Interviewer: A tyrosine sits on a strand of our target, an AMP-dependent synthetase/ligase domain-containing protein from an unclassified Clostridium, amid hydrophobic residues and glutamates.

The target sequence is: MLDDFMRRVTYGELKQRIIDVGRHLSVRQLVVIEMGNNIESVVFYLGCLFKGTVAILVHENLSEFELSEYIEKFQPEYLFLLI

The starting nanobody is: QVQLQESGGGLVQAGGSLRLSCAASERTGSIPVMGWFRQGPGKEREFAAAILWKLGVPYYADSVKGRFTISRDNDKNTVYLQMNSLKPDDTAVYYCAAQEGSRFIYIFSAEGVDYWGQGTQVTVSS

How do they meet?

Designer: The binder's CDR3 loop pairs with that strand around target Tyr78, while CDR2 rests against a neighbouring helix. Every structure and outcome here is predicted, and none is measured. Numbering runs sequentially along each chain rather than following an antibody scheme.

Interviewer: Each variant is built on the incumbent, the best binder so far, and compared with it. Does Gly101→Arg attach better?

Designer: No, it is predicted to attach about as before. Neither residue makes steady contact with the target from this CDR3 position, and glycine stays.

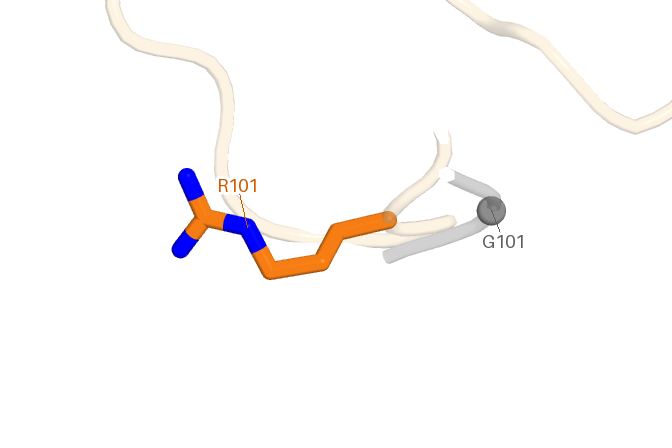
Gly101→Arg, with the old residue gray and the new orange; target residues, blue in close-ups, are too distant to appear here. The close-ups each come from a single predicted structure, whose polar contacts are dashed; the discussion ignores those that don't recur across predictions.

Interviewer: Evaluate Ile105→Leu: better, worse or equivalent?

Designer: Equivalent in the prediction, so isoleucine stays. Leucine loses contact with target Leu81 but still touches target Leu79 and hydrogen-bonds to it backbone to backbone, which may be what matters here.

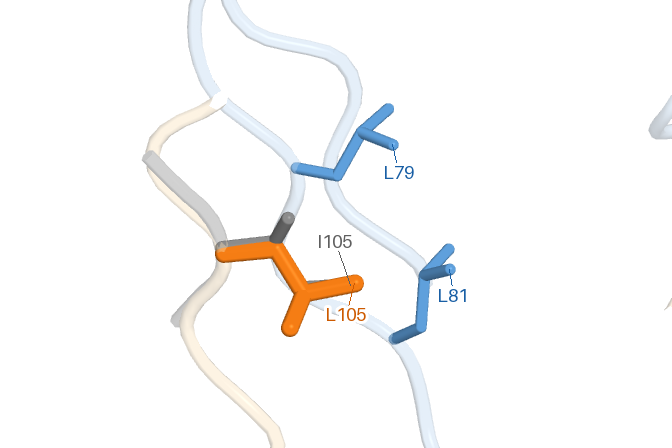
Ile105→Leu beside target Leu79 and Leu81.

Interviewer: Is Pro58→Thr + Tyr59→Phe, in CDR2, an improvement?

Designer: Yes, a large predicted improvement, and it becomes the incumbent. Binder position 58 only grazes target Gln75 either way. Phenylalanine stays against target Ile71 and Gln75 but gives up tyrosine's contact and hydrogen bond with target Pro76, while binder Leu55 leaves target Ser68. These losses do not explain the gain, and neither substitution can take sole credit.

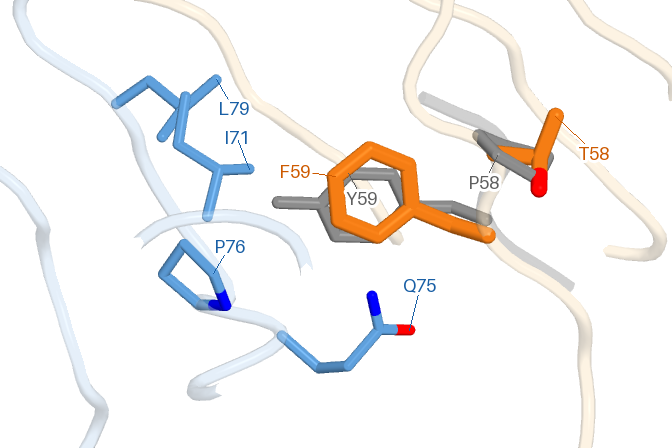
Pro58→Thr + Tyr59→Phe with target Ile71, Gln75 and Pro76.

Interviewer: Does Phe104→Tyr leave binding unchanged?

Designer: No, predicted binding drops sharply. Phenylalanine nestles among target His24, Leu25, Phe44 and Tyr78, whereas tyrosine touches Phe44 and Phe80. Binder Tyr106 also loses its hydrogen bond to target His24. The added hydroxyl probably suits this largely hydrophobic pocket poorly.

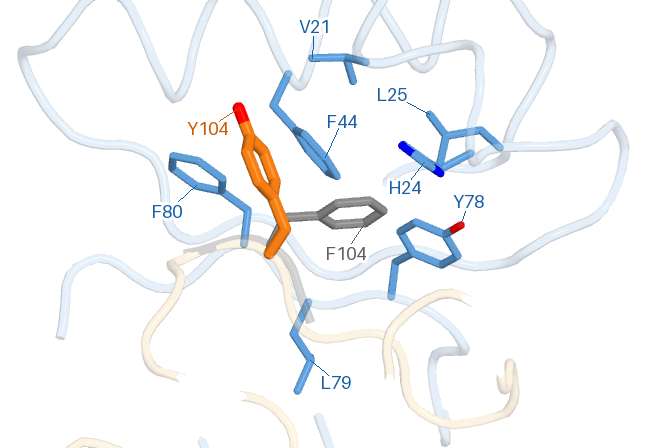
Phe104→Tyr among target His24, Leu25, Phe44, Tyr78 and Phe80.

Interviewer: What would you expect Tyr106→Asp to do to binding strength?

Designer: Probably nothing, so tyrosine stays. Aspartate keeps contact with target Tyr78 but loses the hydrogen bond to target His24, suggesting that this bond is dispensable.

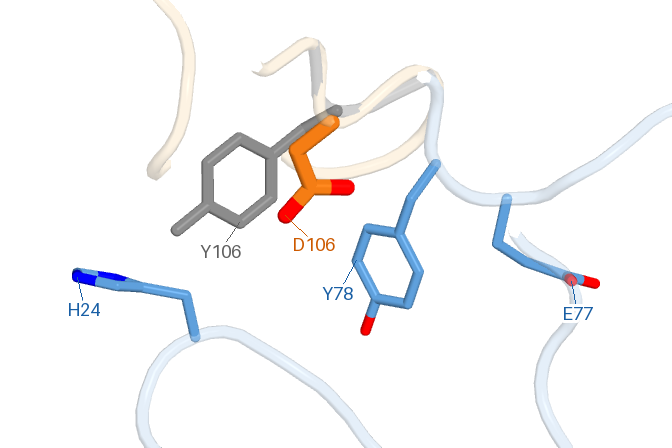
Tyr106→Asp near target His24, Glu77 and Tyr78.

Interviewer: After Ile107→Lys + Phe108→Arg, does the binder attach better?

Designer: No, it is predicted to attach far less well. Arginine turns phenylalanine's contact with target Glu77 into a salt bridge. Lysine, however, merely brushes that glutamate, losing isoleucine's backbone hydrogen bond to it and the packing against target Leu79. Disrupted strand pairing is a plausible cause, though this variant cannot separate the substitutions.

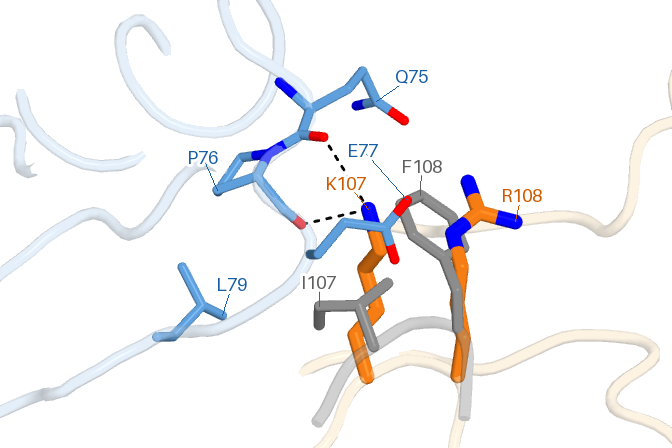
Ile107→Lys + Phe108→Arg alongside target Glu77 and Leu79.

Interviewer: Is Arg103→Ile a better, worse or equivalent binder?

Designer: A much worse binder, as modelled. Isoleucine still touches target Phe80 and Leu81 and keeps the backbone pairing, but it cannot form arginine's salt bridge with target Glu40. A new hydrogen bond from binder Glu111 to target His24 apparently fails to compensate.

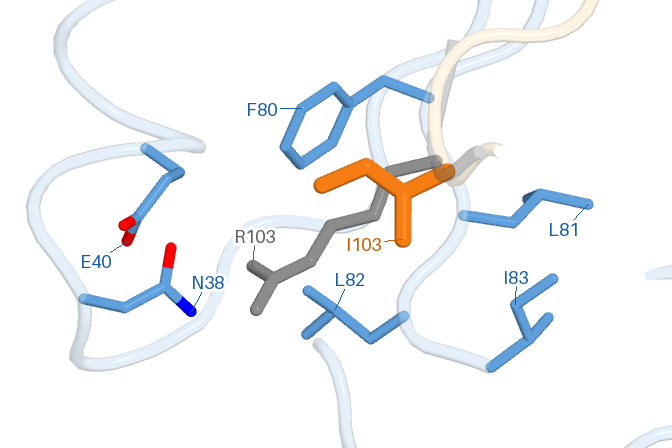
Arg103→Ile with target Glu40, Phe80 and Leu81.

Interviewer: Does Arg103→Leu + Phe104→His improve binding?

Designer: No, it is a large predicted regression. Leucine touches target Glu40 without a salt bridge, and the more polar histidine loses target His24, Leu25 and Tyr78, lying against Phe44 and Phe80. Either change could be responsible.

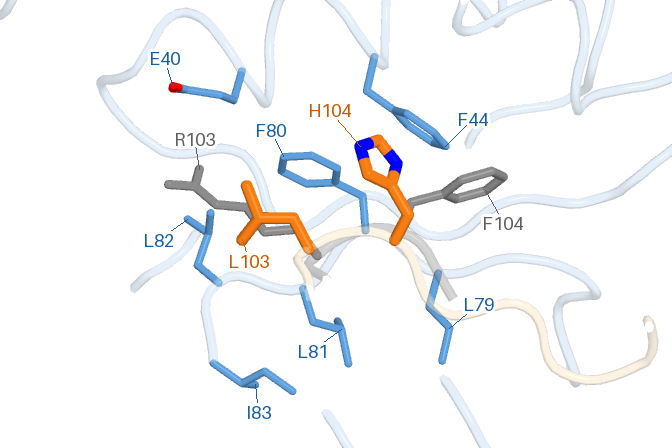
Arg103→Leu + Phe104→His among target Glu40, Phe44 and Phe80.

Interviewer: Is binding unchanged by Phe59→Tyr + Arg103→Tyr?

Designer: No, computed binding falls steeply. Binder Tyr59 regains its hydrogen bond to the backbone of target Pro76, while binder Tyr103 meets target Glu40 with no charge to offer. That fits a preference for arginine at 103, although the reversion may contribute too.

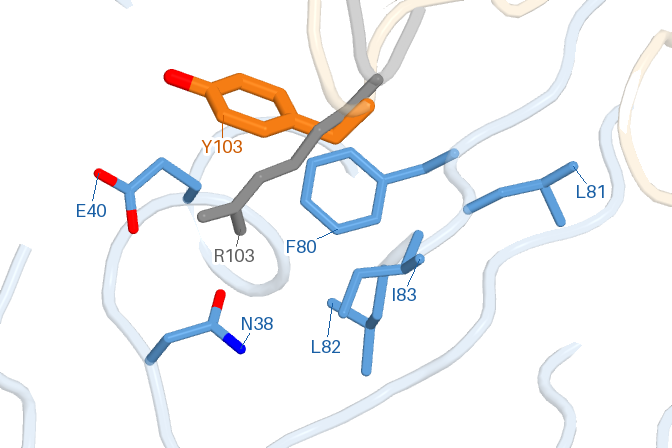
Arg103→Tyr beside target Glu40, Phe80 and Leu81.

Interviewer: What do you expect from Phe104→Ser?

Designer: Probably weaker binding. Of the target pocket around the phenyl ring, little serine reaches only Tyr78. New contacts from binder Pro32 to target Ile83 and binder Glu111 to target His24 may soften the loss.

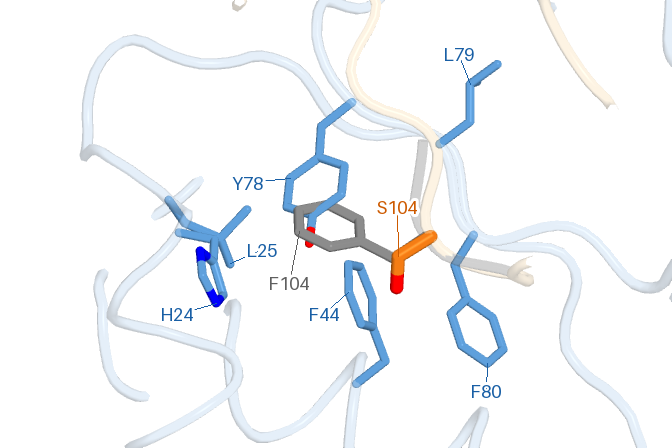
Phe104→Ser with target His24, Leu25, Phe44 and Tyr78.

Interviewer: Does Pro32→Ser, in CDR1, make the binder attach better?

Designer: No, modelled attachment is about as before. Neither the incumbent's proline nor the serine touches the target consistently, and proline stays.

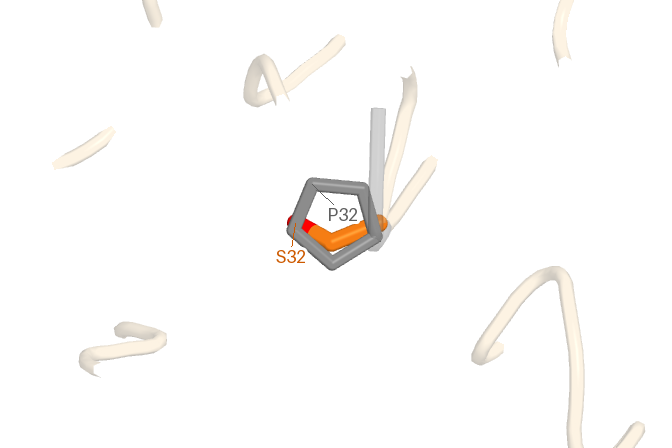
Pro32→Ser, with no target residue near enough to draw.

Interviewer: How does Phe59→Asn rate: better, worse or equivalent?

Designer: Far worse, by prediction. The phenyl ring lies against target Ile71 and Gln75, but the variant has no reliable placement, so its contacts are unknown. A small polar amide presumably cannot replace that broad surface.

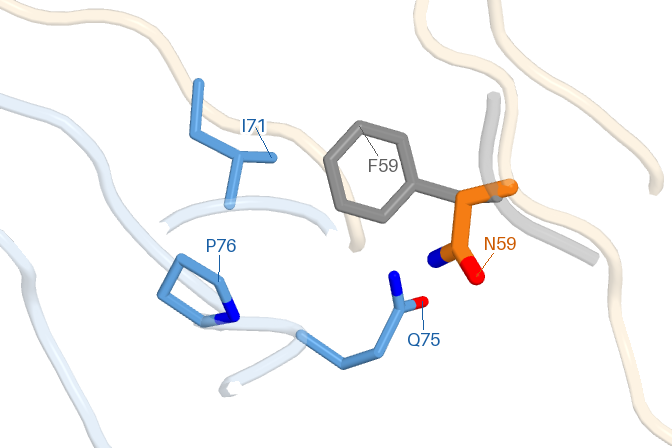
Phe59→Asn near target Ile71, Gln75 and Pro76.

Interviewer: Does Tyr106→Arg represent an improvement?

Designer: Yes, a predicted improvement, and it joins the incumbent. Arginine keeps contact with target Tyr78 and drops the hydrogen bond to target His24. Binder Phe104 gains target Phe80, while binder Ile107 loses target Leu79. Positive charge may suit the neighbourhood of target Glu77, though Arg106 shows no salt bridge.

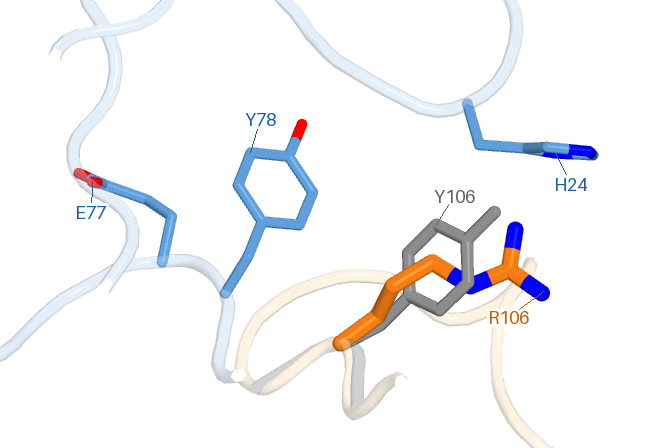
Tyr106→Arg beside target His24, Glu77 and Tyr78.

Interviewer: Does Leu55→Lys leave binding as it is?

Designer: No, predicted binding goes down a long way. Leucine rests on Glu64 and Leu67 of the target helix, and with lysine no dependable arrangement emerges. Hydrophobic packing seems more useful here than a charge opposite the glutamate.

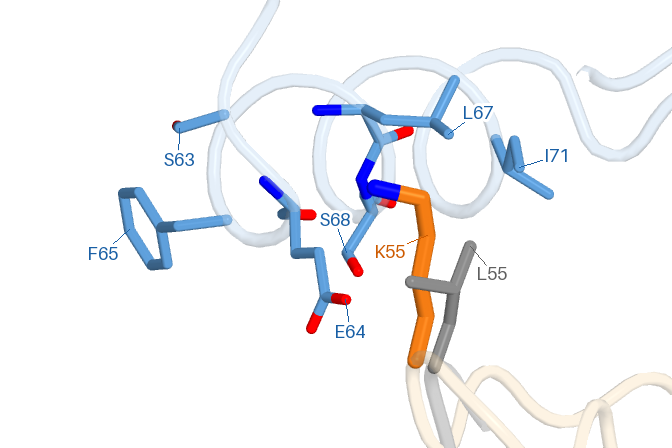
Leu55→Lys, laid onto the earlier design's pose, with target Glu64, Leu67 and Ser68.

Interviewer: What should Val57→Tyr do to binding?

Designer: It is expected to weaken it greatly. Valine fits against target Ser68, Ile71 and Glu72, whereas the variant cannot be placed with confidence. Tyrosine may simply be too bulky for that spot on the helix.

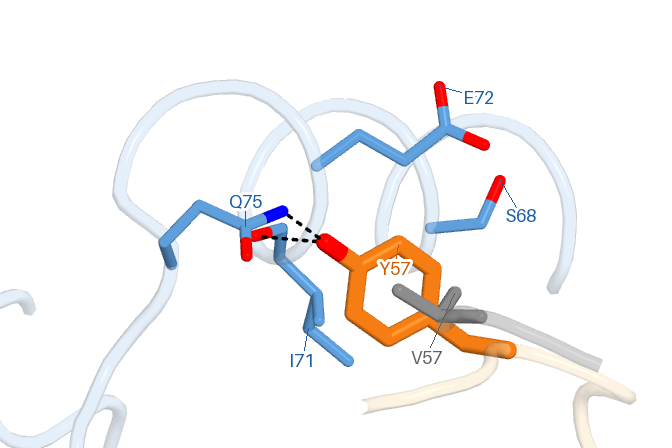
Val57→Tyr with target Ser68, Ile71 and Glu72.

Interviewer: Does the binder attach better after Arg106→Leu?

Designer: No, far less well in the prediction. Leucine still touches target Tyr78, but binder Arg103 loses a hydrogen bond to the backbone of target Leu81, and binder Phe104 leaves target Phe80. Since aspartate and tyrosine are tolerated here, lost polarity seems a likelier cause than lost charge alone.

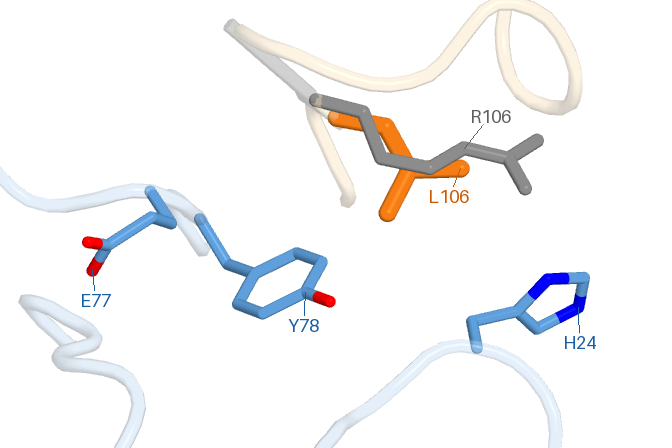
Arg106→Leu near target His24, Glu77 and Tyr78.

Interviewer: Evaluate Phe108→Arg on its own.

Designer: A better binder, as computed, and the new incumbent. Where phenylalanine only leans on target Glu77, arginine adds a salt bridge to it and hydrogen bonds to the backbone of target Gln75 and Pro76. Binder Ile107 also regains target Leu79. This points to Ile107→Lys as the trouble in the earlier pair, although the background now includes Arg106.

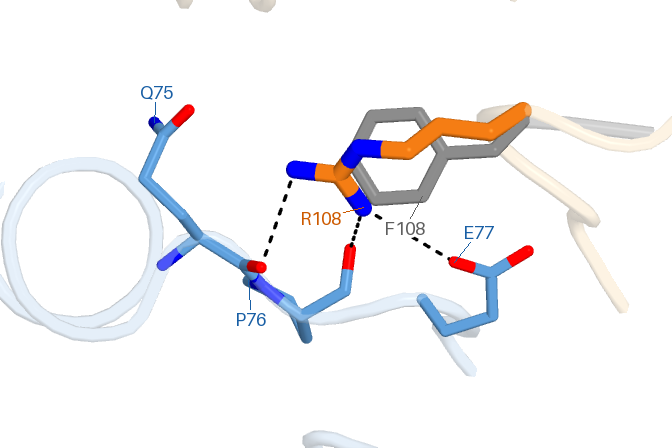
Phe108→Arg alongside target Gln75, Pro76 and Glu77.

Interviewer: Which design comes out best overall?

Designer: The one carrying Pro58→Thr + Tyr59→Phe + Tyr106→Arg + Phe108→Arg. It is predicted to bind far better than the start, with a confidently modelled interface.

Its sequence is: QVQLQESGGGLVQAGGSLRLSCAASERTGSIPVMGWFRQGPGKEREFAAAILWKLGVTFYADSVKGRFTISRDNDKNTVYLQMNSLKPDDTAVYYCAAQEGSRFIRIRSAEGVDYWGQGTQVTVSS

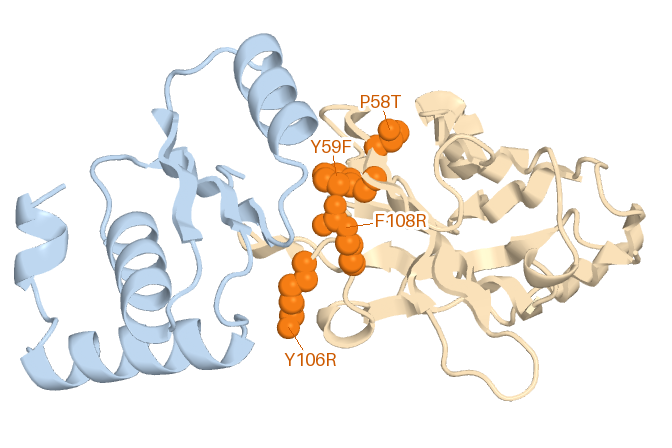
The whole final complex, with the target pale blue, the binder pale orange and the side chains that differ from the start as orange spheres.

Interviewer: What does this target want from a binder?

Designer: The predictions favor a CDR3 whose positions 103, 105 and 107 pair through their backbones with target Leu81, Leu79 and Glu77. Along that stretch they favor phenylalanine at 104 for the hydrophobic pocket, isoleucine or leucine at 105, and isoleucine at 107.

Arginine is preferred at binder positions 103, 106 and 108. At 108 it complements target Glu77. At 103 its reach and hydrogen bonding may matter as much as its charge, because the final model lacks the salt bridge to target Glu40 and has this side chain lying along target Phe80 to Ile83.

In CDR2, the predictions favor Leu55 and compact Val57 against the target helix, with Thr58 and Phe59 taken together. Binder Leu52 touches target Ile71 and Leu79, and binder Lys54 forms a salt bridge with target Glu64, but neither is tested by substitution.

They argue against lysine at binder position 55 and probably 107, a bulky ring at 57, a small polar residue at 59, uncharged replacements at 103, polar groups at 104, and leucine at 106.